Fitting a nanobody to a Terriglobus acetyltransferase

This site on a GNAT family acetyltransferase from Terriglobus poses a mixed chemical problem. Aromatic rings, which offer surfaces to rest against, lie among acidic, basic and amide side chains, which are costly to pull away from water without a partner. A binder has to accommodate both kinds.

The target sequence, possibly one domain of the protein, is: MIIRPVEDDDIVPMVKIRAVEWGDEAYWLNRITAYRDGRVSPQFGLPERALFVAVEDDSIVGFVAGNKTTRHNCQGELEWLNVAANKRGRGIADQLIARMGAWFVEQGAGRICVNAAVDNVAARRVYSRCGAEPMNDHWMIWADARRIAPPPSM

The starting nanobody is: QVQLQESGGGLVQAGGSLRLSCAASGRTDDLYIVGWFRQAPGKEREFVAAVYWGDDSTYNADSVKGRFTISRDNAKNTVSLQMNSLKPEDTAVYYCAAQSSESSIKSGYTYWGQGTQVTVSS

Structure prediction before any mutation:
């Protein structure tokens, strides 16, 4: 499995993975494309952003997106994290988070926030095992991007 | 958390216009999307329009496309719905709603206003 920056041909596969859980492929095609192109940003979002894909057997099996920000007195924000349903439980999310963390360090972003509501138990578990802590009912935080790490593989 | 308050509802003749406002207060730095829904008597609540809370990207339901315009005011924390060419079928209670997590544009709204009545007479 390889994790690399997004390329143009990856967008449609990414949209299909996102839309399985979050619906509406046409909506996500426009949203992800606009975000990547810098045409839209979340509140307090800064221009610097990155998208990485996980590739297995020439297929996109997951992706992660993030940008620099000033939200919540943080310098980075993880926007989207998705893994194909049939590839979950294999540590792909953890590796994508670690790759995004390395990018935040490269950008000089220390504190990183991620949106995950308390009722999104699955997302909160993933972020927690990678070192994030609750901030409130909607947000989690890594106090230091250098400590974003997957659990030990043993 | 986040409080949402609608205003601007009322009675209007068919073919007329009305402007709704939604004021957001509280932890508005949590917000991602703010939108409008409506519910007519005896019908299910339906999505009308939404705007992203930072970059002003918008999305409209097909039933109101070309007639309704959602926008975020320059004062920030306020969202407006300009409703033109109103029809009796637009009669409903209009609700402001917000997401603090980005999900579907039409679902995943966790904050809701109390609603404002719009009545379109013939």
């Amino acid at each position: 499995m390889i994790i690399r920056p997004v390329e143009d041909d990856d967008i449609v596969p990414m949209v299909k993975i996102r839309a399985v859980e979050w619906g509406d492929e046409a909506y996500w095609l426009n949203r992800i494309t606009a975000y990547r192109d810098g045409r839209v940003s979340p509140q307090f979002g800064l221009p610097e952003r990155a998208l990485f894909v996980a590739v297995e057997d020439d297929s996109i099996v997951g992706f992660v997106a993030g940008n620099k920000t000033t939200r919540h007195n943080c310098q980075g924000e993880l926007e989207w994290l998705n893994v194909a349903a049939n590839k979950r439980g294999r540590g792909i999310a953890d590796q994508l988070i670690a790759r995004m963390g390395a990018w935040f360090v490269e950008q000089g972003a220390g504190r990183i926030c991620v949106n995950a509501a308390v009722d999104n138990v699955a997302a909160r578990r993933v972020y927690s095992r990678c070192g994030a802590e609750p901030m409130n009912d909607h947000w989690m935080i890594w106090a230091d991007a250098r400590r974003i790490a997957p659990p030990p593989s043993m | 958390q986040v409080q949402l308050q609608e205003s601007g509802g009322g009675l209007v003749q068919a073919g007329g216009s009305l402007r709704l406002s939604c004021a957001a207060s509280g932890r508005t730095d949590d917000l991602y999307i703010v939108g409008w829904f409506r519910q007519a008597p005896g019908k299910e609540r339906e999505f009308v329009a939404a705007v992203y809370w930072g970059d002003d990207s918008t999305y409209n339901a097909d039933s109101v496309k070309g007639r309704f315009t959602i926008s975020r005011d320059n004062a920030k924390n306020t969202v407006s719905l300009q409703m033109n060419s109103l029809k009796p079928e637009d009669t409903a209670v209009y609700y402001c709603a917000a997401q603090s997590s980005e999900s579907s544009i039409k679902s995943g709204y966790t904050y809701w206003g109390q609603g404002t009545q719009v009545t379109v007479s013939s």

Residues are numbered sequentially along each chain, not by an antibody scheme. Every structure and binding verdict here comes from computation rather than measurement. Each trial modifies the current lead, meaning the best design so far, and is compared with it.

Q: What does S100F do to the strength of the complex?

A: Nothing notable, in the prediction. In CDR3, Ser100 rests against the target's His138 and hydrogen-bonds to it, while its backbone bonds to the target's Asn115. Phenylalanine keeps the backbone bond and the contact with His138, but has no hydroxyl for the side-chain bond. The binder's Tyr111 also loses its bond to His138. Ring contact may offset these losses. The starting design remains the lead.

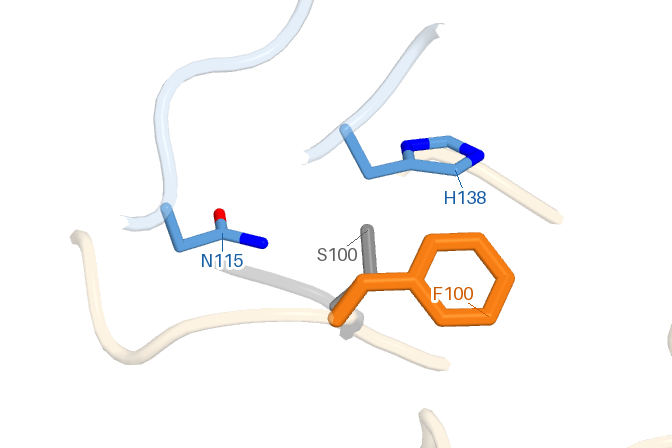
S100F beside the target's Asn115 and His138, with the old side chain gray, the new one orange and target residues blue. Here and below, any dashes link polar atoms that lie close in one sampled model; the text follows the consensus of the predictions, so the two can differ.

Q: Would the S104N variant bind better or worse than the current lead?

A: Neither; it is predicted to bind about the same. Ser104 in CDR3 only grazes the target's Trp22, and asparagine grazes Trp22 and Gly23. Exchanging one neutral polar group for another at so light a contact seems to matter little. Serine stays.

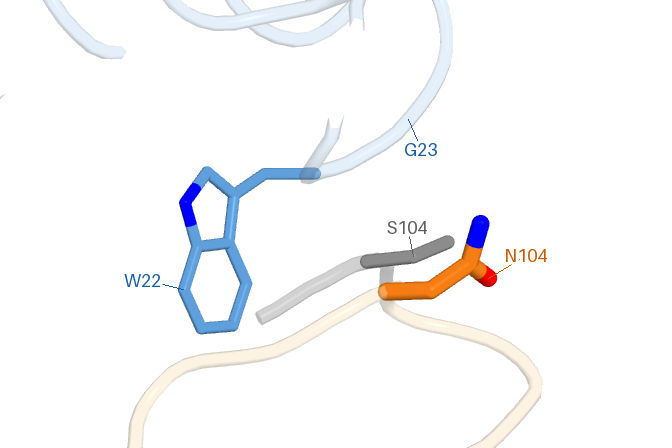
S104N with the target's Trp22 and Gly23.

Q: Does D30Y weaken binding?

A: Yes, the prediction says it does. Asp30 in CDR1 hydrogen-bonds to the target's His72 and Trp139 and lies against the latter's ring. The tyrosine variant cannot be placed reliably on the target. A compact carboxylate probably suits these hydrogen-bond donors better than a bulky ring, and Asp30 is retained.

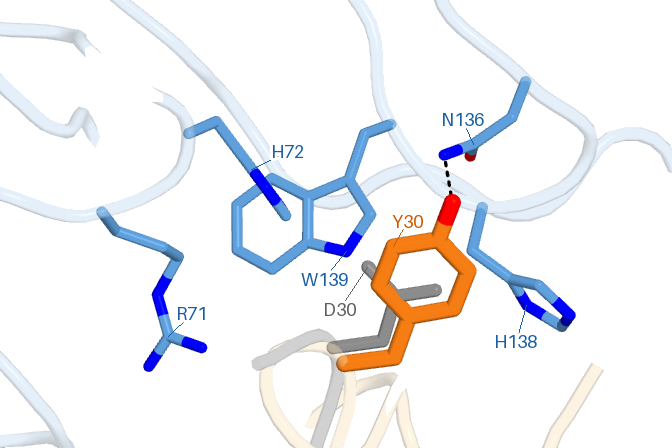
D30Y near the target's Arg71, His72 and Trp139.

Q: What does G54H+D55L+S103W do to the strength of the complex?

A: It weakens the modelled complex greatly. In CDR2, Gly54 skims the target's Ser41, Pro42 and Gln43, and Asp55 rests on its Val40. In CDR3, Ser103 sits against the target's Trp22. The variant has no dependable binding position. Crowding is plausible, but no single replacement can be blamed, and all are dropped.

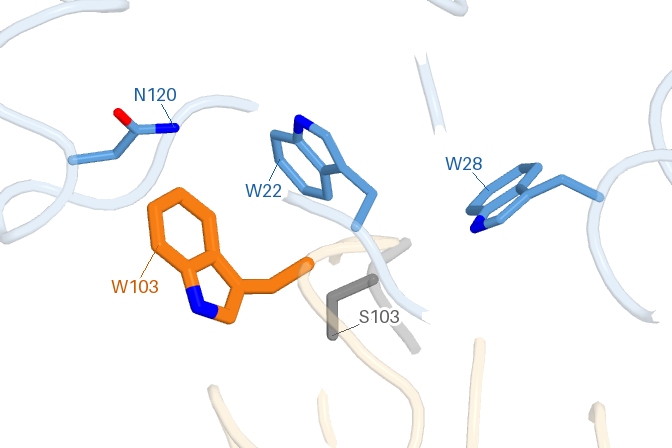
S103W with the target's Trp22, Trp28 and Asn120.

Q: Would the S103G variant bind better or worse than the current lead?

A: Better, according to the model. Ser103 presses against the target's Trp22, whereas glycine only brushes Trp22 and Trp28. Less contact is not necessarily a loss: removing the side chain may give CDR3 the room or backbone freedom to settle beside these large rings. This variant becomes the lead.

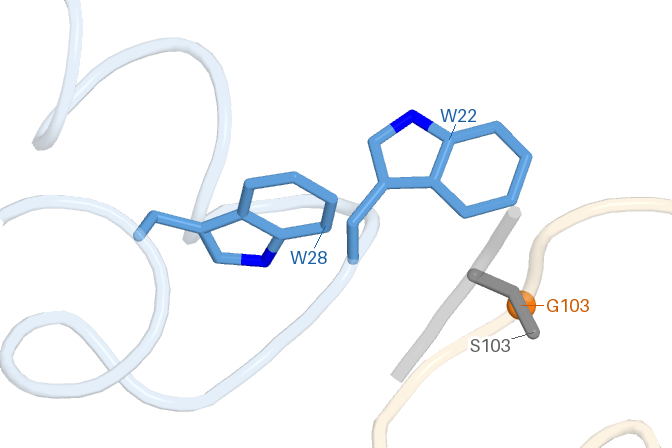
S103G with the target's Trp22 and Trp28.

Q: Does L31A weaken binding?

A: Yes, weaker binding is predicted. Leucine and alanine at this CDR1 position both make only glancing contact with the target's Gln43 and Arg71. Elsewhere, the binder's Asp29 gains contact with the target's His72, and its Ser101 loses a hydrogen bond to the target's His138. The effect is probably indirect, through how the loops sit. The lead is unchanged.

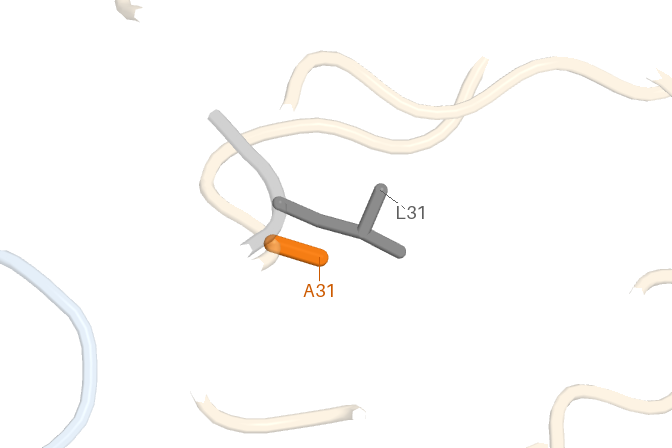
L31A, with no target residue close enough to be drawn.

Q: What does Y59V do to the strength of the complex?

A: It is predicted to weaken it sharply. Tyr59 in CDR2 lies against the target's Tyr27, and with valine the model finds no convincing arrangement of the two proteins. A short, branched side chain probably cannot reach across to replace that contact between rings. Tyr59 stays.

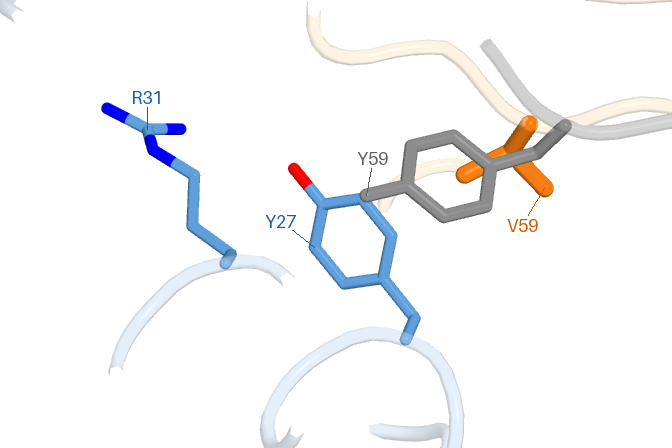
Y59V with the target's Tyr27 and Arg31.

Q: Would the Y52R variant bind better or worse than the current lead?

A: It is expected to bind better. In the current lead, Tyr52 of CDR2 lies along the target's Arg31 and hydrogen-bonds to it. Arginine also lies along Arg31, but bonds to the target's Tyr27 instead. The binder's Ser101 loses its bond to the target's His138. Bringing two positive charges together would normally cost something, so the gain is only partly explained; the Tyr27 bond may compensate. Arg52 joins the lead.

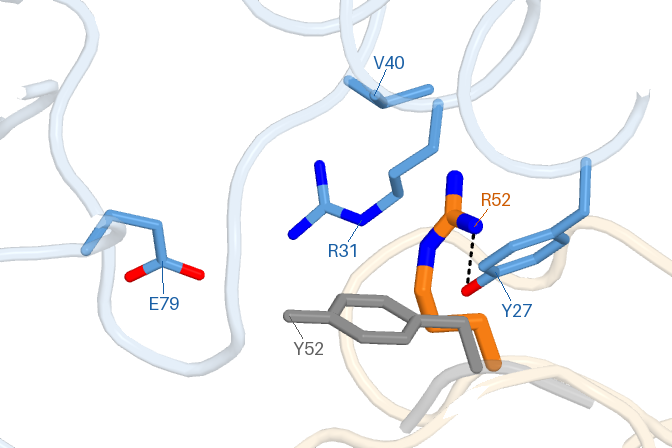
Y52R with the target's Tyr27, Arg31, Val40 and Glu79.

Q: Does E102I+S104N+I105Y weaken binding?

A: Yes, severely in the model. In the lead's CDR3, Glu102 forms a salt bridge with the target's Arg31, hydrogen-bonds to Trp80 and rests on Trp28, despite the like charge of Glu79 nearby. Ser104 has only light contacts, and Ile105 leans on the target's Tyr27. The variant yields no trustworthy placement. Isoleucine cannot make glutamate's polar bonds, and S104N alone was harmless in the starting design, but this trial cannot separate the causes. None of these replacements is kept.

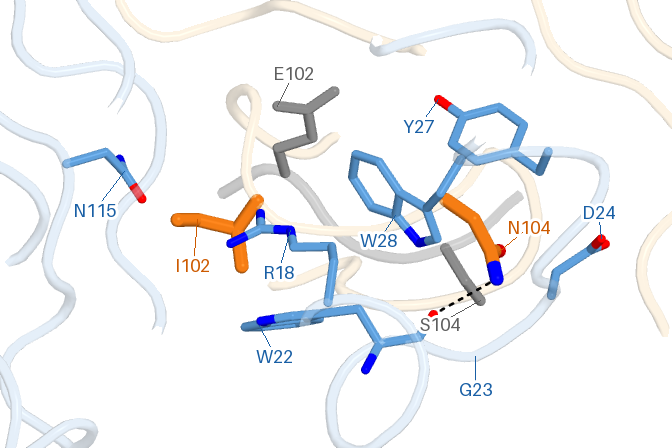
E102I and S104N among target residues including Arg18, Trp22, Tyr27 and Trp28.

Q: What does L31A+W53I+S100F do to the strength of the complex?

A: It strengthens the predicted complex. Ala31, like leucine, just brushes the target's Gln43. In CDR2, Ile53 gives up tryptophan's hydrogen bond to Gln43 and keeps only a faint contact. Phe100 retains the backbone bond to the target's Asn115 and adds contact with His138. The binder's Asp29 loses its backbone bond to the target's Arg71, and Asp30 its bond to Trp139.

In earlier leads, L31A alone was unfavorable and S100F neutral, while W53I has no trial of its own. The credit therefore belongs to the combination, which is carried forward whole.

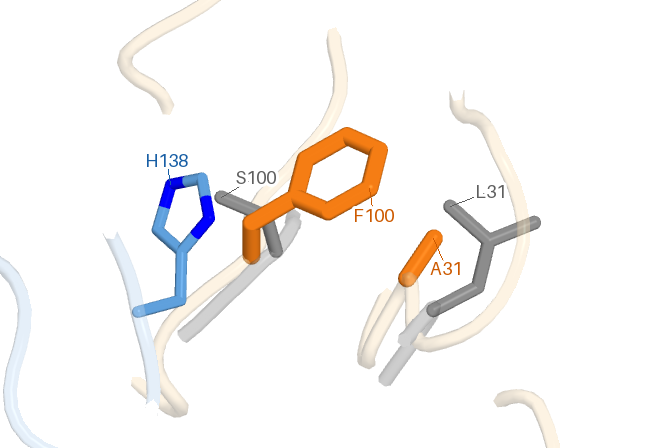
S100F and L31A, with the target's His138.

Q: Would the V51P variant bind better or worse than the current lead?

A: Much worse, by prediction. Neither valine nor proline at this CDR2 position has a lasting contact with the target, yet the whole binder shifts. Its Asp29 gains contacts with the target's Phe44, Arg71 and His72, while Tyr32, Arg52 and Tyr59 stop resting on the target's Asn115, Arg31 and Tyr27, respectively. Proline restricts the backbone and lacks an amide hydrogen, so it may distort the base of the loop. Val51 remains.

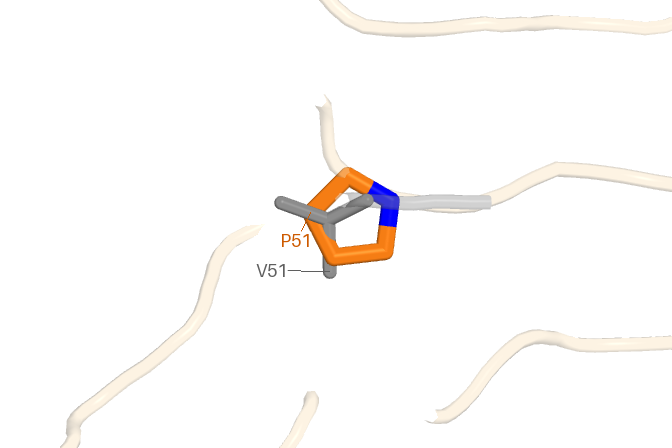
V51P, with the old binder laid onto the new pose and no target residue close enough to be drawn.

Q: Does A31G weaken binding?

A: Yes, the computed binding is weaker. Glycine, like alanine, only grazes the target's Gln43, and the binder's Asp29 actually gains contact with the target's Phe44 and a backbone bond to Arg71. These contacts do not explain the decline, though glycine may make CDR1 too flexible. The lead keeps Ala31.

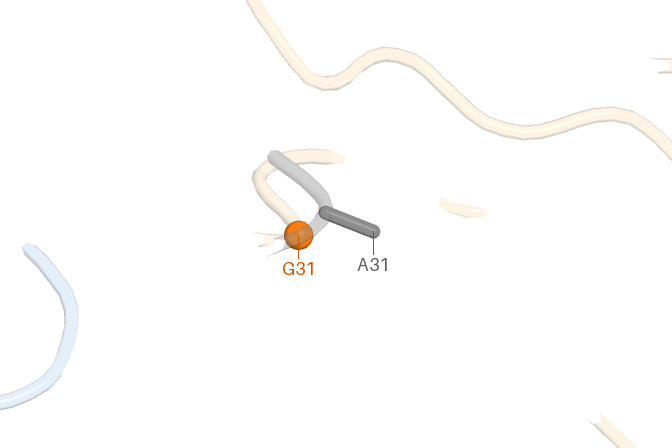
A31G, with no target residue near enough to be drawn.

Q: What does S104D do to the strength of the complex?

A: It weakens it greatly in the prediction. Ser104 now lightly touches the target's Trp22, Gly23, Asp24, Tyr27 and Trp28, whereas aspartate holds no consistent contact. Similarly sized asparagine was tolerated in the starting design, which points to charge as the likely problem: a carboxylate would face Asp24 and aromatic rings. Ser104 is retained.

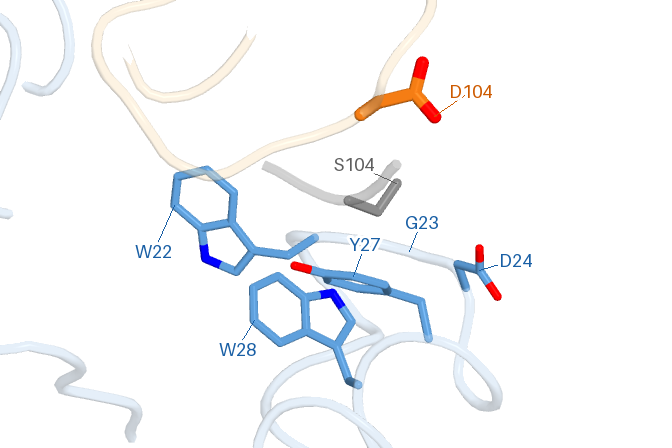
S104D with the target's Trp22, Gly23, Asp24, Tyr27 and Trp28.

Q: Would the I33E variant bind better or worse than the current lead?

A: Far worse, the model suggests. Ile33 in CDR1 has only a marginal contact with the target's Tyr27, but the glutamate variant finds no reliable position on the target. So small a contact hardly accounts for this. Isoleucine may support the neighboring loops in a spot where a charge is hard to bury. It stays.

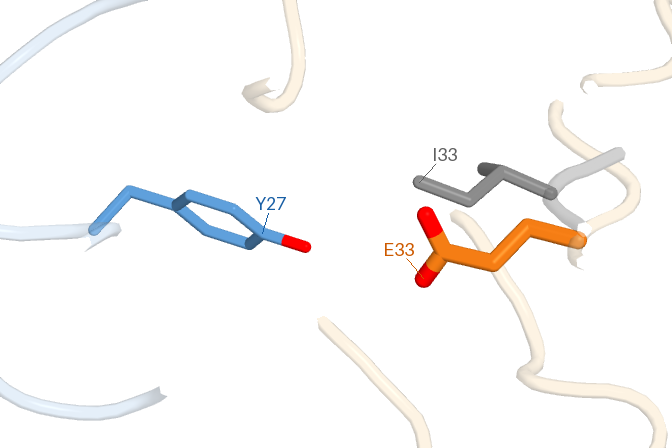
I33E with the target's Tyr27.

Q: Does I53R weaken binding?

A: Yes, and the predicted loss is large. Arginine makes fuller contact with the target's Gln43 than isoleucine does, and the binder's Glu102 gains a backbone hydrogen bond to the target's Arg18. The added contacts leave the result unexplained. One possibility is repulsion from the target's nearby Arg71, which uncharged tryptophan and isoleucine both avoid. Ile53 remains.

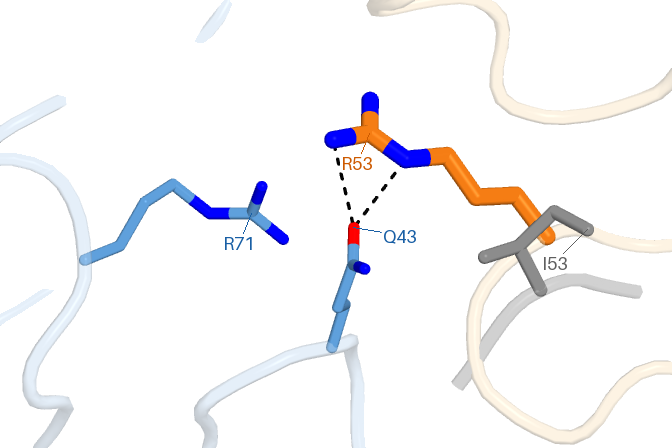
I53R with the target's Gln43 and Arg71.

Q: What does G54S do to the strength of the complex?

A: It strengthens the modelled complex. Gly54 only skims the target's Ser41 and Gln43. Serine hydrogen-bonds to the backbone of Ser41 and nestles against Pro42 and Gln43, although the binder's Arg52 loses its close fit against the target's Arg31. A small polar side chain seems well matched to this loop's exposed backbone. The replacement is kept.

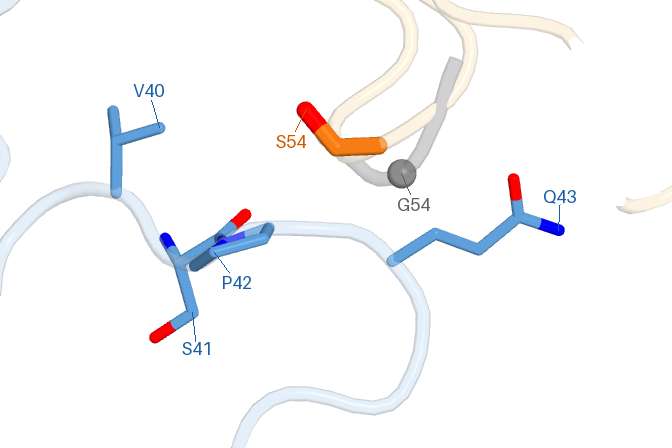
G54S with the target's Val40, Ser41, Pro42 and Gln43.

That variant is the best design overall, carrying L31A+Y52R+W53I+G54S+S100F+S103G. It is predicted to bind far better than the starting nanobody, although its modelled interface is only moderately certain.

The final sequence is: QVQLQESGGGLVQAGGSLRLSCAASGRTDDAYIVGWFRQAPGKEREFVAAVRISDDSTYNADSVKGRFTISRDNAKNTVSLQMNSLKPEDTAVYYCAAQFSEGSIKSGYTYWGQGTQVTVSS

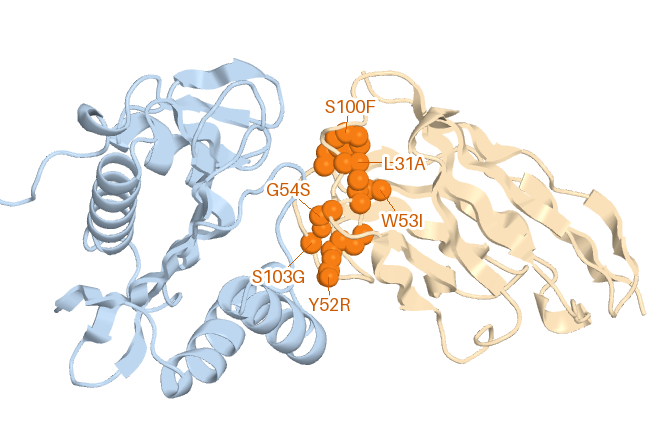
The whole final complex, with the target pale blue, the binder pale orange and side chains that differ from the start as orange spheres.

For this target, the predictions favor a binder that surrounds the target's Tyr27, with an aromatic ring at binder position 59, arginine donating a hydrogen bond from 52, and contacts from Ser104 and Ile105. They favor a compact acid at 30, which meets the target's Arg71, His72 and Trp139 in the final design, and a small polar residue at 54 for the target's Ser41 backbone. Glycine is preferred at 103, beside the target's Trp22 and Trp28.

Other contacts look worth preserving, although their individual value is unsettled. The binder's Glu102 engages the target's Arg31 and Trp80, while Tyr32, Phe100, Ser101 and Tyr111 together cover the target's Asn115, His138 and Trp139. Ala31, Ile53 and Phe100 are favored as a set.

The predictions argue against tyrosine at 30, glycine at 31, proline at 51 and valine at 59. They also disfavor the charges tried at lightly touching positions: an acid at 33 or 104, and arginine at 53.